Fitting an antibody Fv to nuclear transport factor 2

The surface this antibody covers lies near the amino terminus of bovine nuclear transport factor 2. It takes in the opening tail of the chain, the helix that follows, and a neighbouring strand and loop from much later in the sequence.

Target sequence: MGDKPIWEQIGSSFIQHYYQLFDNDRTQLGAIYIDASCLTWEGQQFQGKAAIVEKLSSLPFQKIQHSITAQDHQPTPDSCIISMVVGQLKADEDPIMGFHQMFLLKNINDAWVCTNDMFRLALHNFG

Starting design: VH: QITLKESGPTLVKPTQTLTLTCSFSGFSLSIASLAVGWIRQPPGKALEWLALIFADGLKSHTTSLKTRLTISKDTSKNQVVLTMTNMDPVDTATYYCARMRLISDKFSGYFDIWGQGTTVTVSS VL: ELVLTQPPSVSAAPGQKVTISCSGSSSKYNNFVVSWYQQLPGTAPKLLIYDNSKRASGIPDRFSGSKSGTSATLGITGLQTGDEADYYCGTFLILIMKFVFGGGTELTVL

Co-folded model of the target and the binder:
């Protein structure tokens, strides 16, 4: 019986939902953030649902596909979930790039939302 | 052998608070993929899920009754307790506790073992 | 918000086959994972099928389940008078941590 704990199941389900929505229509991502949410995108901070969705919607590509290589999930002492993702993405006809993303998930009104989001491309100075 | 049994008052007056206890054996609510839930069934009507609590203390309640329901557990006693405030004659039902098991790679779950139920009448 | 819709009643003669449908109402949750429960008169519900098609321990193979898109089906072959019961579909929606039951189907064996 290889049952995974609830926080891993919630984290994994969130990751699947997030990238499916991102890749299909990232303008709809507002539902997973709240006004208190913060996104750090390649070192730049965006505060609140509206700013986050505006940033993600304005990213300079038309098509994108994420492919998840690995994910890790941890419960926090205050009943949140940390989810970390390592993977690859392909935007338009650009070369495939690695990325890392971390989400903090909180249950608010019986739904899991993202309160903190940090994204980085896995780019190195030598290549 | 895994069993769950509901206990509590069978008659409650309107506005009173109902407290039901689910006592179980054959498993521990320390296993992270398990939960215990409460389901009710008014006479002649469908099953209605009420609340759920997992081993790590994560919990949820049906939206329409969220302000009236509290669910808690005592892992050392193998008990889960449901409290429902401001009882009304429409809350007359058979109340069941049941164990829920997660399906690891499917992001879902199911009630695999049920108690026998306890009938609660709310008399006006 | 997902609503699971079942026919209110179905009937068939002993020895025959019956199917009971369970349809999801929400495009948002259209790939739900179904479980099926039998409630004999005057008794608690009992798990029949989980994970769309897997039989619970001790359930005979004349009970079967399938799921395609937003619709799930419980099949019962070789009907017996002891199968006369209410049948419920259900699902757990993990991201909102809610369990949803269908409205139930009364099976009569004539």
């Amino acid at each position: 019986m290889g049952d995974k704990p609830i926080w891993e199941q919630i984290g994994s389900s969130f990751i699947q939902h997030y990238y499916q929505l991102f890749d299909n229509d990232r303008t709809q991502l507002g539902a997973i953030y709240i006004d208190a949410s913060c996104l750090t995108w390649e070192g730049q901070q965006f505060q609140g649902k509206a700013a986050i969705v505006e940033k993600l919607s304005s990213l300079p590509f038309q098509k994108i596909q994420h492919s998840i290589t690995a994910q890790d999930h941890q419960p926090t002492p205050d009943s949140c979930i940390i989810s970390m993702v390592v993977g690859q993405l392909k935007a338009d006809e650009d070369p495939i790039m690695g990325f890392h993303q971390m989400f903090l998930l909180k249950n608010i009104n019986d739904a899991w939302v993202c309160t903190n989001d940090m994204f980085r491309l896995a780019l190195h100075n030598f290549g | 052998q895994i069993t769950l049994k509901e206990s509590g008052p069978t008659l409650v007056k309107p506005t009173q608070t109902l407290t039901l206890t689910c006592s179980f054996s054959g498993f521990s609510l320390s296993i992270a993929s398990l939960a215990v839930g409460w389901i009710r069934q008014p006479p002649g009507k469908a099953l209605e899920w009420l609340a759920l609590i997992f081993a790590d203390g994560l919990k949820s309640h049906t939206t329409s009754l969220k302000t009236r329901l509290t669910i808690s557990k005592d892992t050392s006693k193998n008990q889960v307790v449901l409290t429902m405030t401001n009882m009304d004659p429409v809350d007359t039902a058979t109340y069941y506790c049941a164990r829920m098991r997660l399906i690891s790679d499917k992001f879902s779950g199911y009630f695999d073992i049920w108690g026998q139920g306890t009938t609660v009448t709310v008399s006006s | 918000e997902l609503v699971l819709t079942q026919p209110p009643s179905v009937s068939a003669a002993p020895g025959q086959k019956v199917t009971i449908s369970c349809s999801g109402s929400s495009s948002k949750y259209n790939n739900f994972v179904v479980s099926w429960y039998q409630q004999l008169p005057g008794t608690a519900p009992k798990l029949l099928i989980y994970d769309n098609s897997k039989r619970a321990s001790g359930i005979p193979d004349r009970f079967s389940g399938s799921k395609s898109g937003t619709s799930a089906t419980l099949g019962i072959t070789g009907l017996q008078t002891g199968d006369e019961a209410d049948y419920y579909c259900g699902t757990f929606l993990i991201l909102i941590m809610k369990f949803v039951f269908g409205g139930g189907t009364e099976l009569t064996v004539l």

Every structure and outcome here is computed, and none has been confirmed by experiment. Numbering is sequential along each chain. Binder residues are marked VH or VL, and unmarked residues belong to the target. Each step modifies the best design so far, called the template, and is compared with it.

Step 1 puts leucine in place of VH Phe107, which lies against Ser12 and Ser13, and arginine in place of VL Met97, which touches Ile10 and Trp112. Predicted binding is far weaker, so the starting design remains the template. No reliable pose emerges. A charge beside those hydrophobic residues is plausibly costly, although the two substitutions cannot be separated.

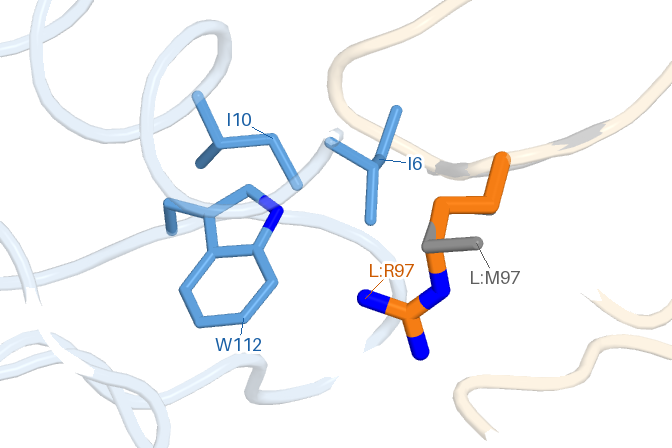
Arginine (orange) in place of VL Met97 (gray), with target Ile6, Ile10 and Trp112 in blue and the old binder overlaid on the new pose. The close-ups each come from a single predicted structure, whose polar contacts are dashed; the text goes by what most predictions agree on, which may be fewer bonds.

Step 2 puts serine in place of VH Ala32, which rests on Pro5 and Trp7, and leucine in place of VH Ile103, which grazes Gln9. Against the target, the variant is predicted to perform on par with the template, and it is set aside. The serine keeps Pro5 but loses Trp7. The leucine also only grazes Gln9, so its shape may matter little.

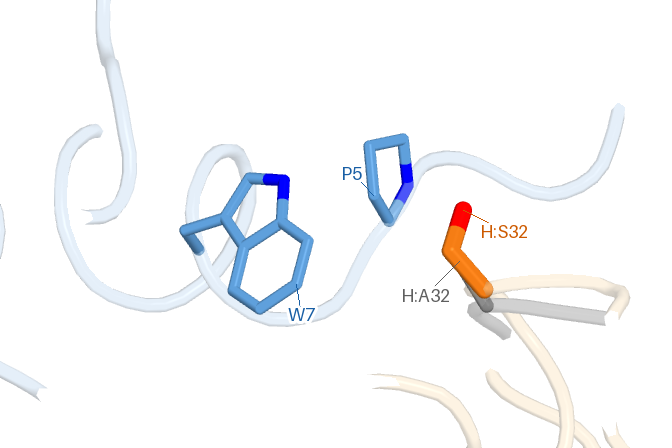
Serine in place of VH Ala32, with target Pro5 and Trp7.

Step 3 tries aspartate in place of VH Phe107, over Ser12 and Ser13, and alanine in place of VL Ile96, which brushes Asp110 and Ala111. Modelled engagement likely remains steady, and the template stays. The aspartate hydrogen bonds to Ser13, suggesting that a polar contact can make up for the ring on this polar stretch of helix.

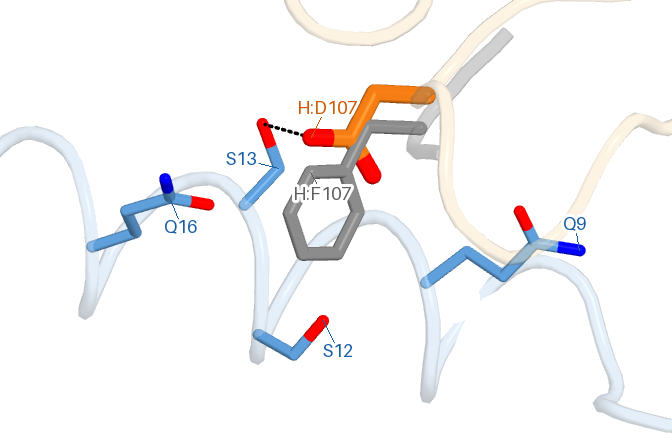
Aspartate in place of VH Phe107, with target Gln9, Ser12, Ser13 and Gln16.

Step 4 puts threonine in place of VL Ile94 and serine in place of VL Leu95. The isoleucine contacts Ile6, Gln9 and Ile10, while the leucine sits against Ser13, Phe14 and His17 and shares a backbone hydrogen bond with Trp112. As I read the prediction, this is a large loss for binding, and the pair is dropped. The complex cannot be placed with confidence. Small hydroxyl side chains probably cover the helix's hydrophobic face poorly.

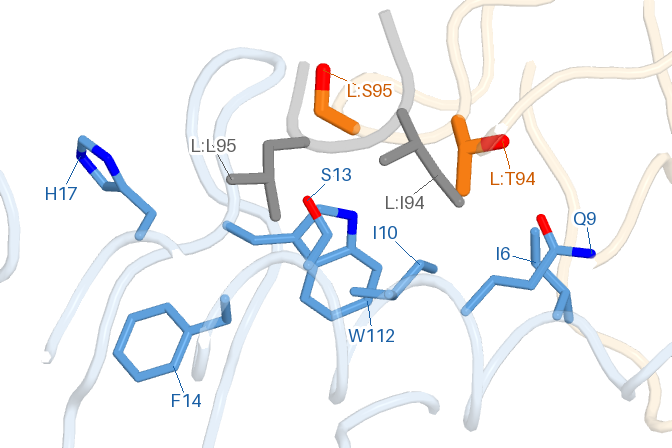
Threonine and serine in place of VL Ile94 and VL Leu95, with target Ile6, Ile10, Phe14, His17 and Trp112.

Step 5 tests serine alone in place of VH Ala32, beside Pro5 and Trp7. From what the model says, it likely enhances binding, and the variant becomes the template. The serine retains Pro5, while VH Ser60 and VH His61 reach Asp110 and VH Phe107 reaches Gln16. The serine's own contacts do not explain the gain, which may come from a small shift in how the antibody sits.

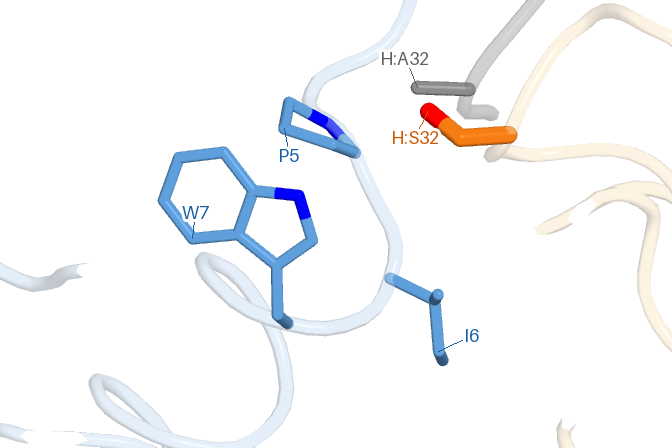
Serine in place of VH Ala32, with target Pro5, Ile6 and Trp7.

Step 6 puts methionine in place of VH Leu58, which touches Ile6 and Trp112. Predicted binding is about the same, so leucine stays. Methionine keeps both partners and extends to Trp7 and Ile81. The cost of ordering a more flexible side chain may offset its wider reach.

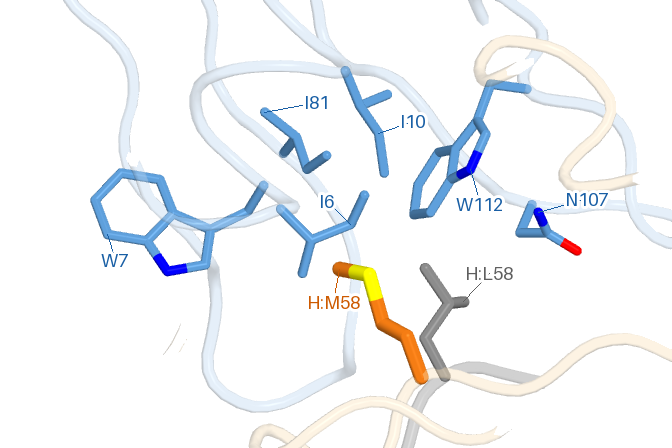
Methionine in place of VH Leu58, with target Ile6, Trp7, Ile81 and Trp112.

Step 7 tries asparagine in place of VH His61, whose backbone hydrogen bonds to Asp110, and tyrosine in place of VH Phe107, which covers Ser12, Ser13 and Gln16. The variant is computed to perform level with the template and is not kept. The asparagine has no lasting contact, and the tyrosine covers the same residues as before. New contacts with Met1 may balance those lost at Asp110.

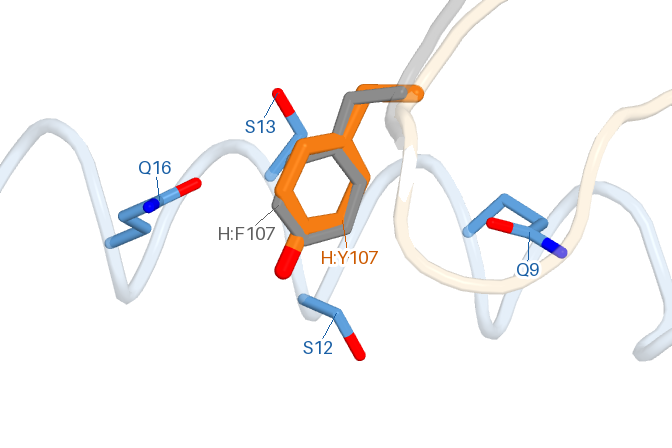
Tyrosine in place of VH Phe107, with target Gln9, Ser12, Ser13 and Gln16.

Step 8 puts proline in place of VH Arg101, which forms a salt bridge with Asp3, and leucine in place of VH Ile103, at the edge of Gln9. Modelled engagement likely intensifies, and both substitutions enter the template. The salt bridge disappears and the leucine still only brushes Gln9, so contacts do not account for the gain. Proline restricts the backbone and may steady the third VH binding loop, but it is not tested alone.

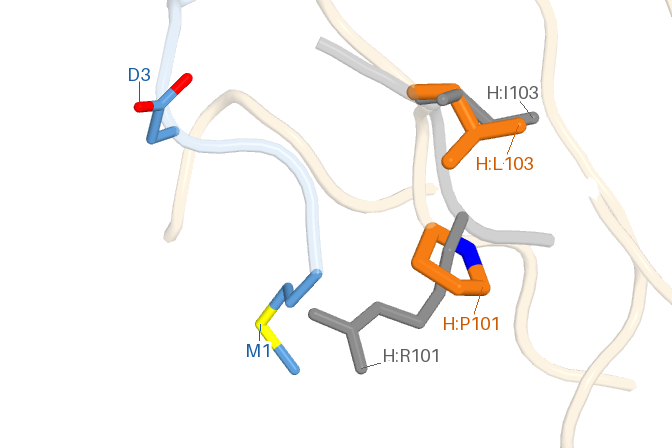
Proline and leucine in place of VH Arg101 and VH Ile103, with target Met1 and Asp3.

Step 9 restores alanine in place of VH Ser32, which now only skims Lys4, Pro5 and Ile6. The way I see it, this is a non-event for predicted binding, and serine stays. Alanine rests on Pro5 and Trp7 and makes a backbone hydrogen bond with Ile6. Serine's earlier advantage therefore seems to depend on the surrounding sequence.

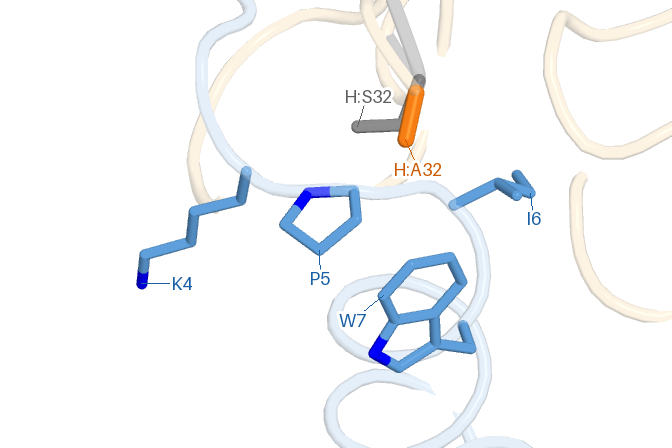
Alanine in place of VH Ser32, with target Lys4, Pro5, Ile6 and Trp7.

Step 10 combines methionine in place of VH Leu58, against Ile6 and Trp112, with alanine in place of VL Ile96, now against Ala111. According to the model, the pair likely diminishes binding, and it is dropped. Methionine keeps the old partners, but alanine loses Ala111, and VL Leu95 loses both His17 and its backbone bond with Trp112. Since methionine alone is neutral in step 6, a loosened VL loop is a plausible cause.

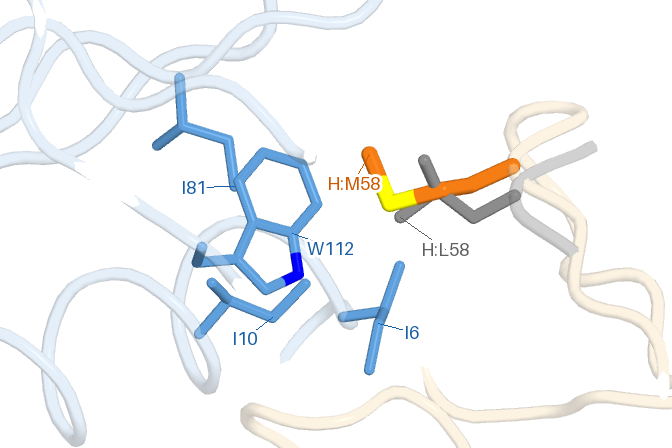
Methionine in place of VH Leu58, with target Ile6, Ile10, Ile81 and Trp112.

Step 11 pairs tyrosine in place of VH Phe107, on Ser12 and Ser13, with alanine in place of VL Ile96, on Ala111. Expected binding is about the same, leaving the template unchanged. Tyrosine keeps both serines, alanine only grazes the target, and VL Leu95 holds its contacts. The loss in step 10 thus seems to belong to that particular combination.

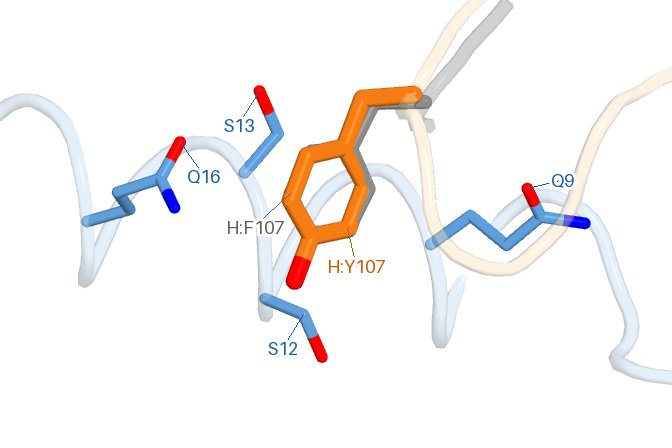
Tyrosine in place of VH Phe107, with target Gln9, Ser12, Ser13 and Gln16.

Step 12 puts glutamine in place of VH Leu103, which brushes Gln9, and asparagine in place of VL Ile94, which contacts Ile6, Gln9 and Ile10. The variant is predicted to perform far worse than the template and is discarded. There is no dependable pose to inspect. As in step 4, a polar residue at VL position 94 is a likely suspect, though neither step isolates it.

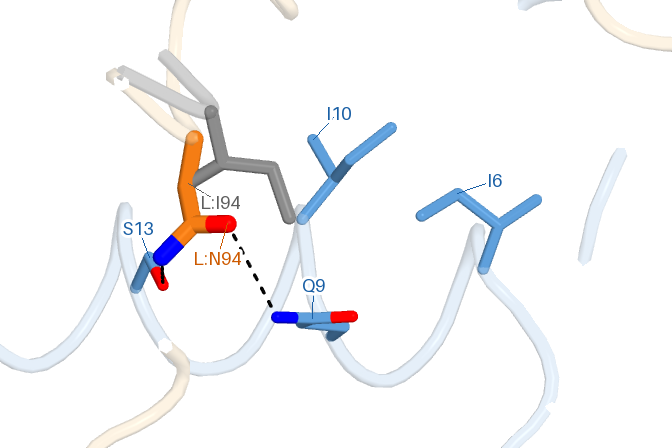
Asparagine in place of VL Ile94, with target Ile6, Gln9, Ile10 and Ser13.

Step 13 tries arginine in place of VH Lys106, which has no consistent target contact, and alanine in place of VL Ile96, on Ala111. Computed engagement likely holds steady, and the template stays. Arginine finds no partner either, and alanine just skims Asp110 and Ala111. Both side chains appear to be peripheral.

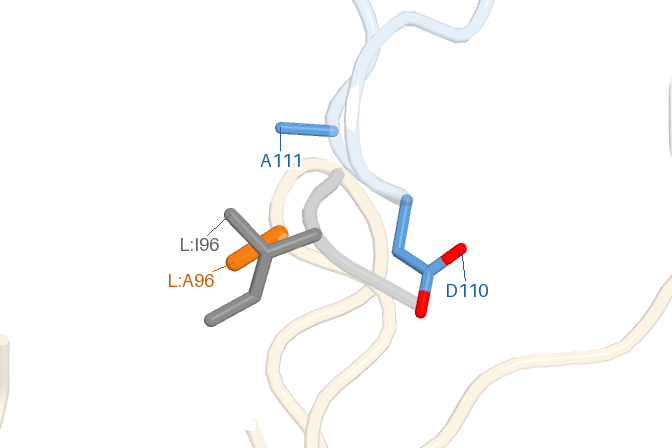
Alanine in place of VL Ile96, with target Asp110 and Ala111.

Step 14 puts valine in place of VH Leu102, which touches Gln9, and tyrosine in place of VH Phe107, on Ser12 and Ser13. I read this as a gain for predicted binding, and both join the template. Valine contacts Ile6 and Gln9, and its backbone hydrogen bonds to Gln9. Tyrosine adds contact with Gln9 and a hydrogen bond to Ser12. Earlier variants with this tyrosine show no gain, so the valine or the pairing may seat the loop more closely.

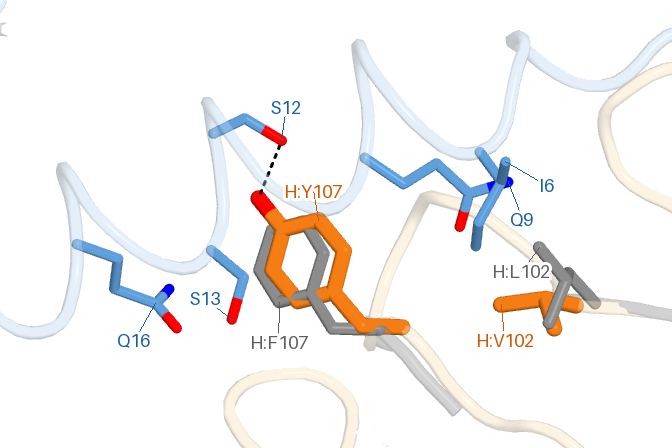
Valine and tyrosine in place of VH Leu102 and VH Phe107, with target Ile6, Gln9, Ser12 and Ser13.

Step 15 puts asparagine in place of VH Tyr107, which spans Gln9, Ser12 and Ser13, and arginine in place of VL Ile96, on Ala111. The model suggests that this likely weakens binding, so neither is kept. Asparagine hydrogen bonds to Ser12, Ser13 and the Gln9 backbone, and arginine still touches Ala111, but VH Lys66 loses its salt bridge with Asp110. The added hydrogen bonds may not repay the lost ring and salt bridge.

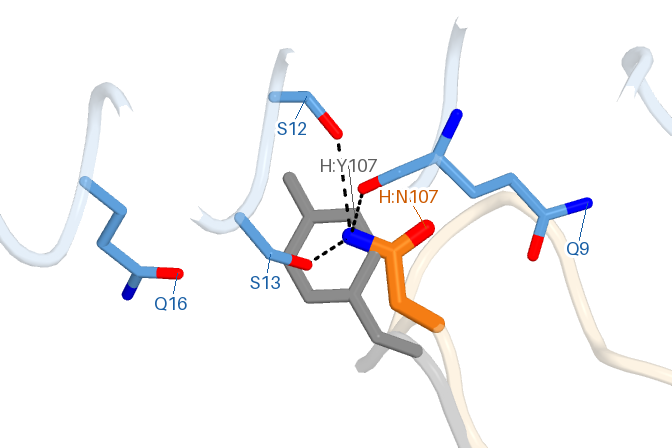
Asparagine in place of VH Tyr107, with target Gln9, Ser12, Ser13 and Gln16.

Step 16 tries threonine in place of VH Ser104 and methionine in place of VL Leu95. The serine hydrogen bonds to Asp3 and touches Lys4 and Gln9, while the leucine meets Ser13, Phe14, His17 and the Trp112 backbone. Predicted binding is far weaker, and the template stays. No trustworthy pose results. Both substitutions are chemically mild, which suggests that at least one site is strict about shape.

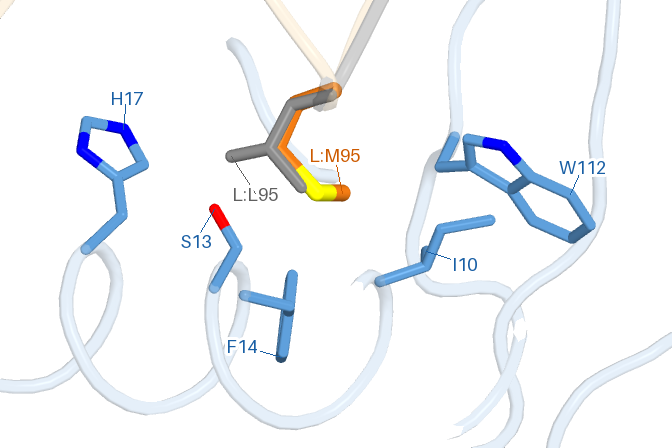
Methionine in place of VL Leu95, with target Ser13, Phe14, His17 and Trp112.

Step 17 puts isoleucine in place of VH Leu34, which touches Met1, and tyrosine in place of VH Ser104, among Asp3, Lys4 and Gln9. The variant is predicted to perform worse than the template and is dropped. Isoleucine loses Met1, and tyrosine gains a hydrogen bond to Ser12 but gives up the one to Asp3. A poorer fit to the target's tail, from either substitution, may be responsible.

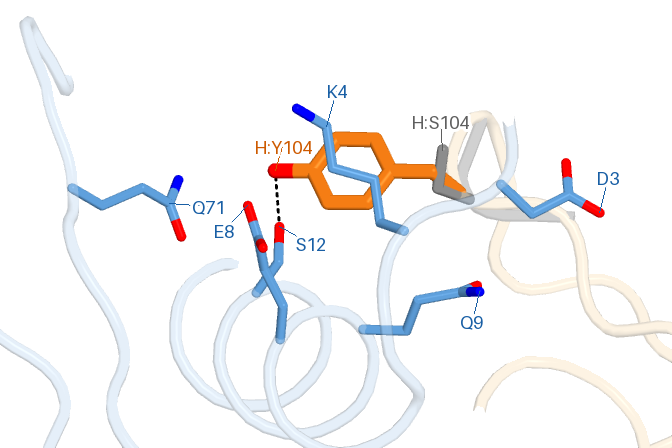
Tyrosine in place of VH Ser104, with target Asp3, Lys4, Gln9 and Ser12.

The best design is the template from step 14, carrying VH Ser32, VH Pro101, VH Val102, VH Leu103 and VH Tyr107, with VL unchanged. It is predicted to bind far better than the start, and its modelled interface is moderately confident.

Final design: VH: QITLKESGPTLVKPTQTLTLTCSFSGFSLSISSLAVGWIRQPPGKALEWLALIFADGLKSHTTSLKTRLTISKDTSKNQVVLTMTNMDPVDTATYYCARMPVLSDKYSGYFDIWGQGTTVTVSS VL: ELVLTQPPSVSAAPGQKVTISCSGSSSKYNNFVVSWYQQLPGTAPKLLIYDNSKRASGIPDRFSGSKSGTSATLGITGLQTGDEADYYCGTFLILIMKFVFGGGTELTVL

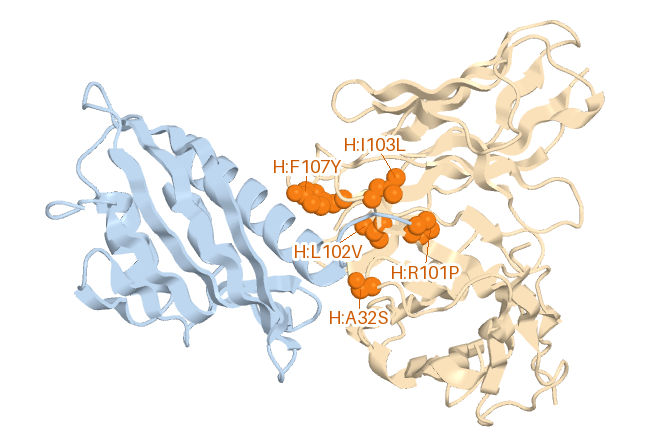
The whole final complex, with the target pale blue, the binder pale orange and side chains that differ from the start as orange spheres.

The predictions favor hydrophobic cover over Ile6, Ile10, Phe14 and Trp112, supplied by VL Ile94, VL Leu95, VL Met97, VH Phe54 and VH Leu58. Beside this patch, VH Lys66 and VL Lys98 offer positive charge to Asp110. Along the tail and the polar side of the helix, the favored arrangement is small residues at VH positions 32 and 104, VH Pro101 together with VH Leu103, and compact VH Val102 together with VH Tyr107, whose side chain offers both a ring and a hydroxyl. VH position 106 and VL position 96 look more tolerant, though the latter depends on what else changes.

The predictions argue against polar or charged side chains at VL positions 94, 95 and 97, and against even modest reshaping of VL Leu95 or enlargement of VH Ser104. Each of these warnings rests on paired substitutions, but every large predicted loss involves a change to VL Ile94, VL Leu95 or VL Met97, making these the residues to preserve first.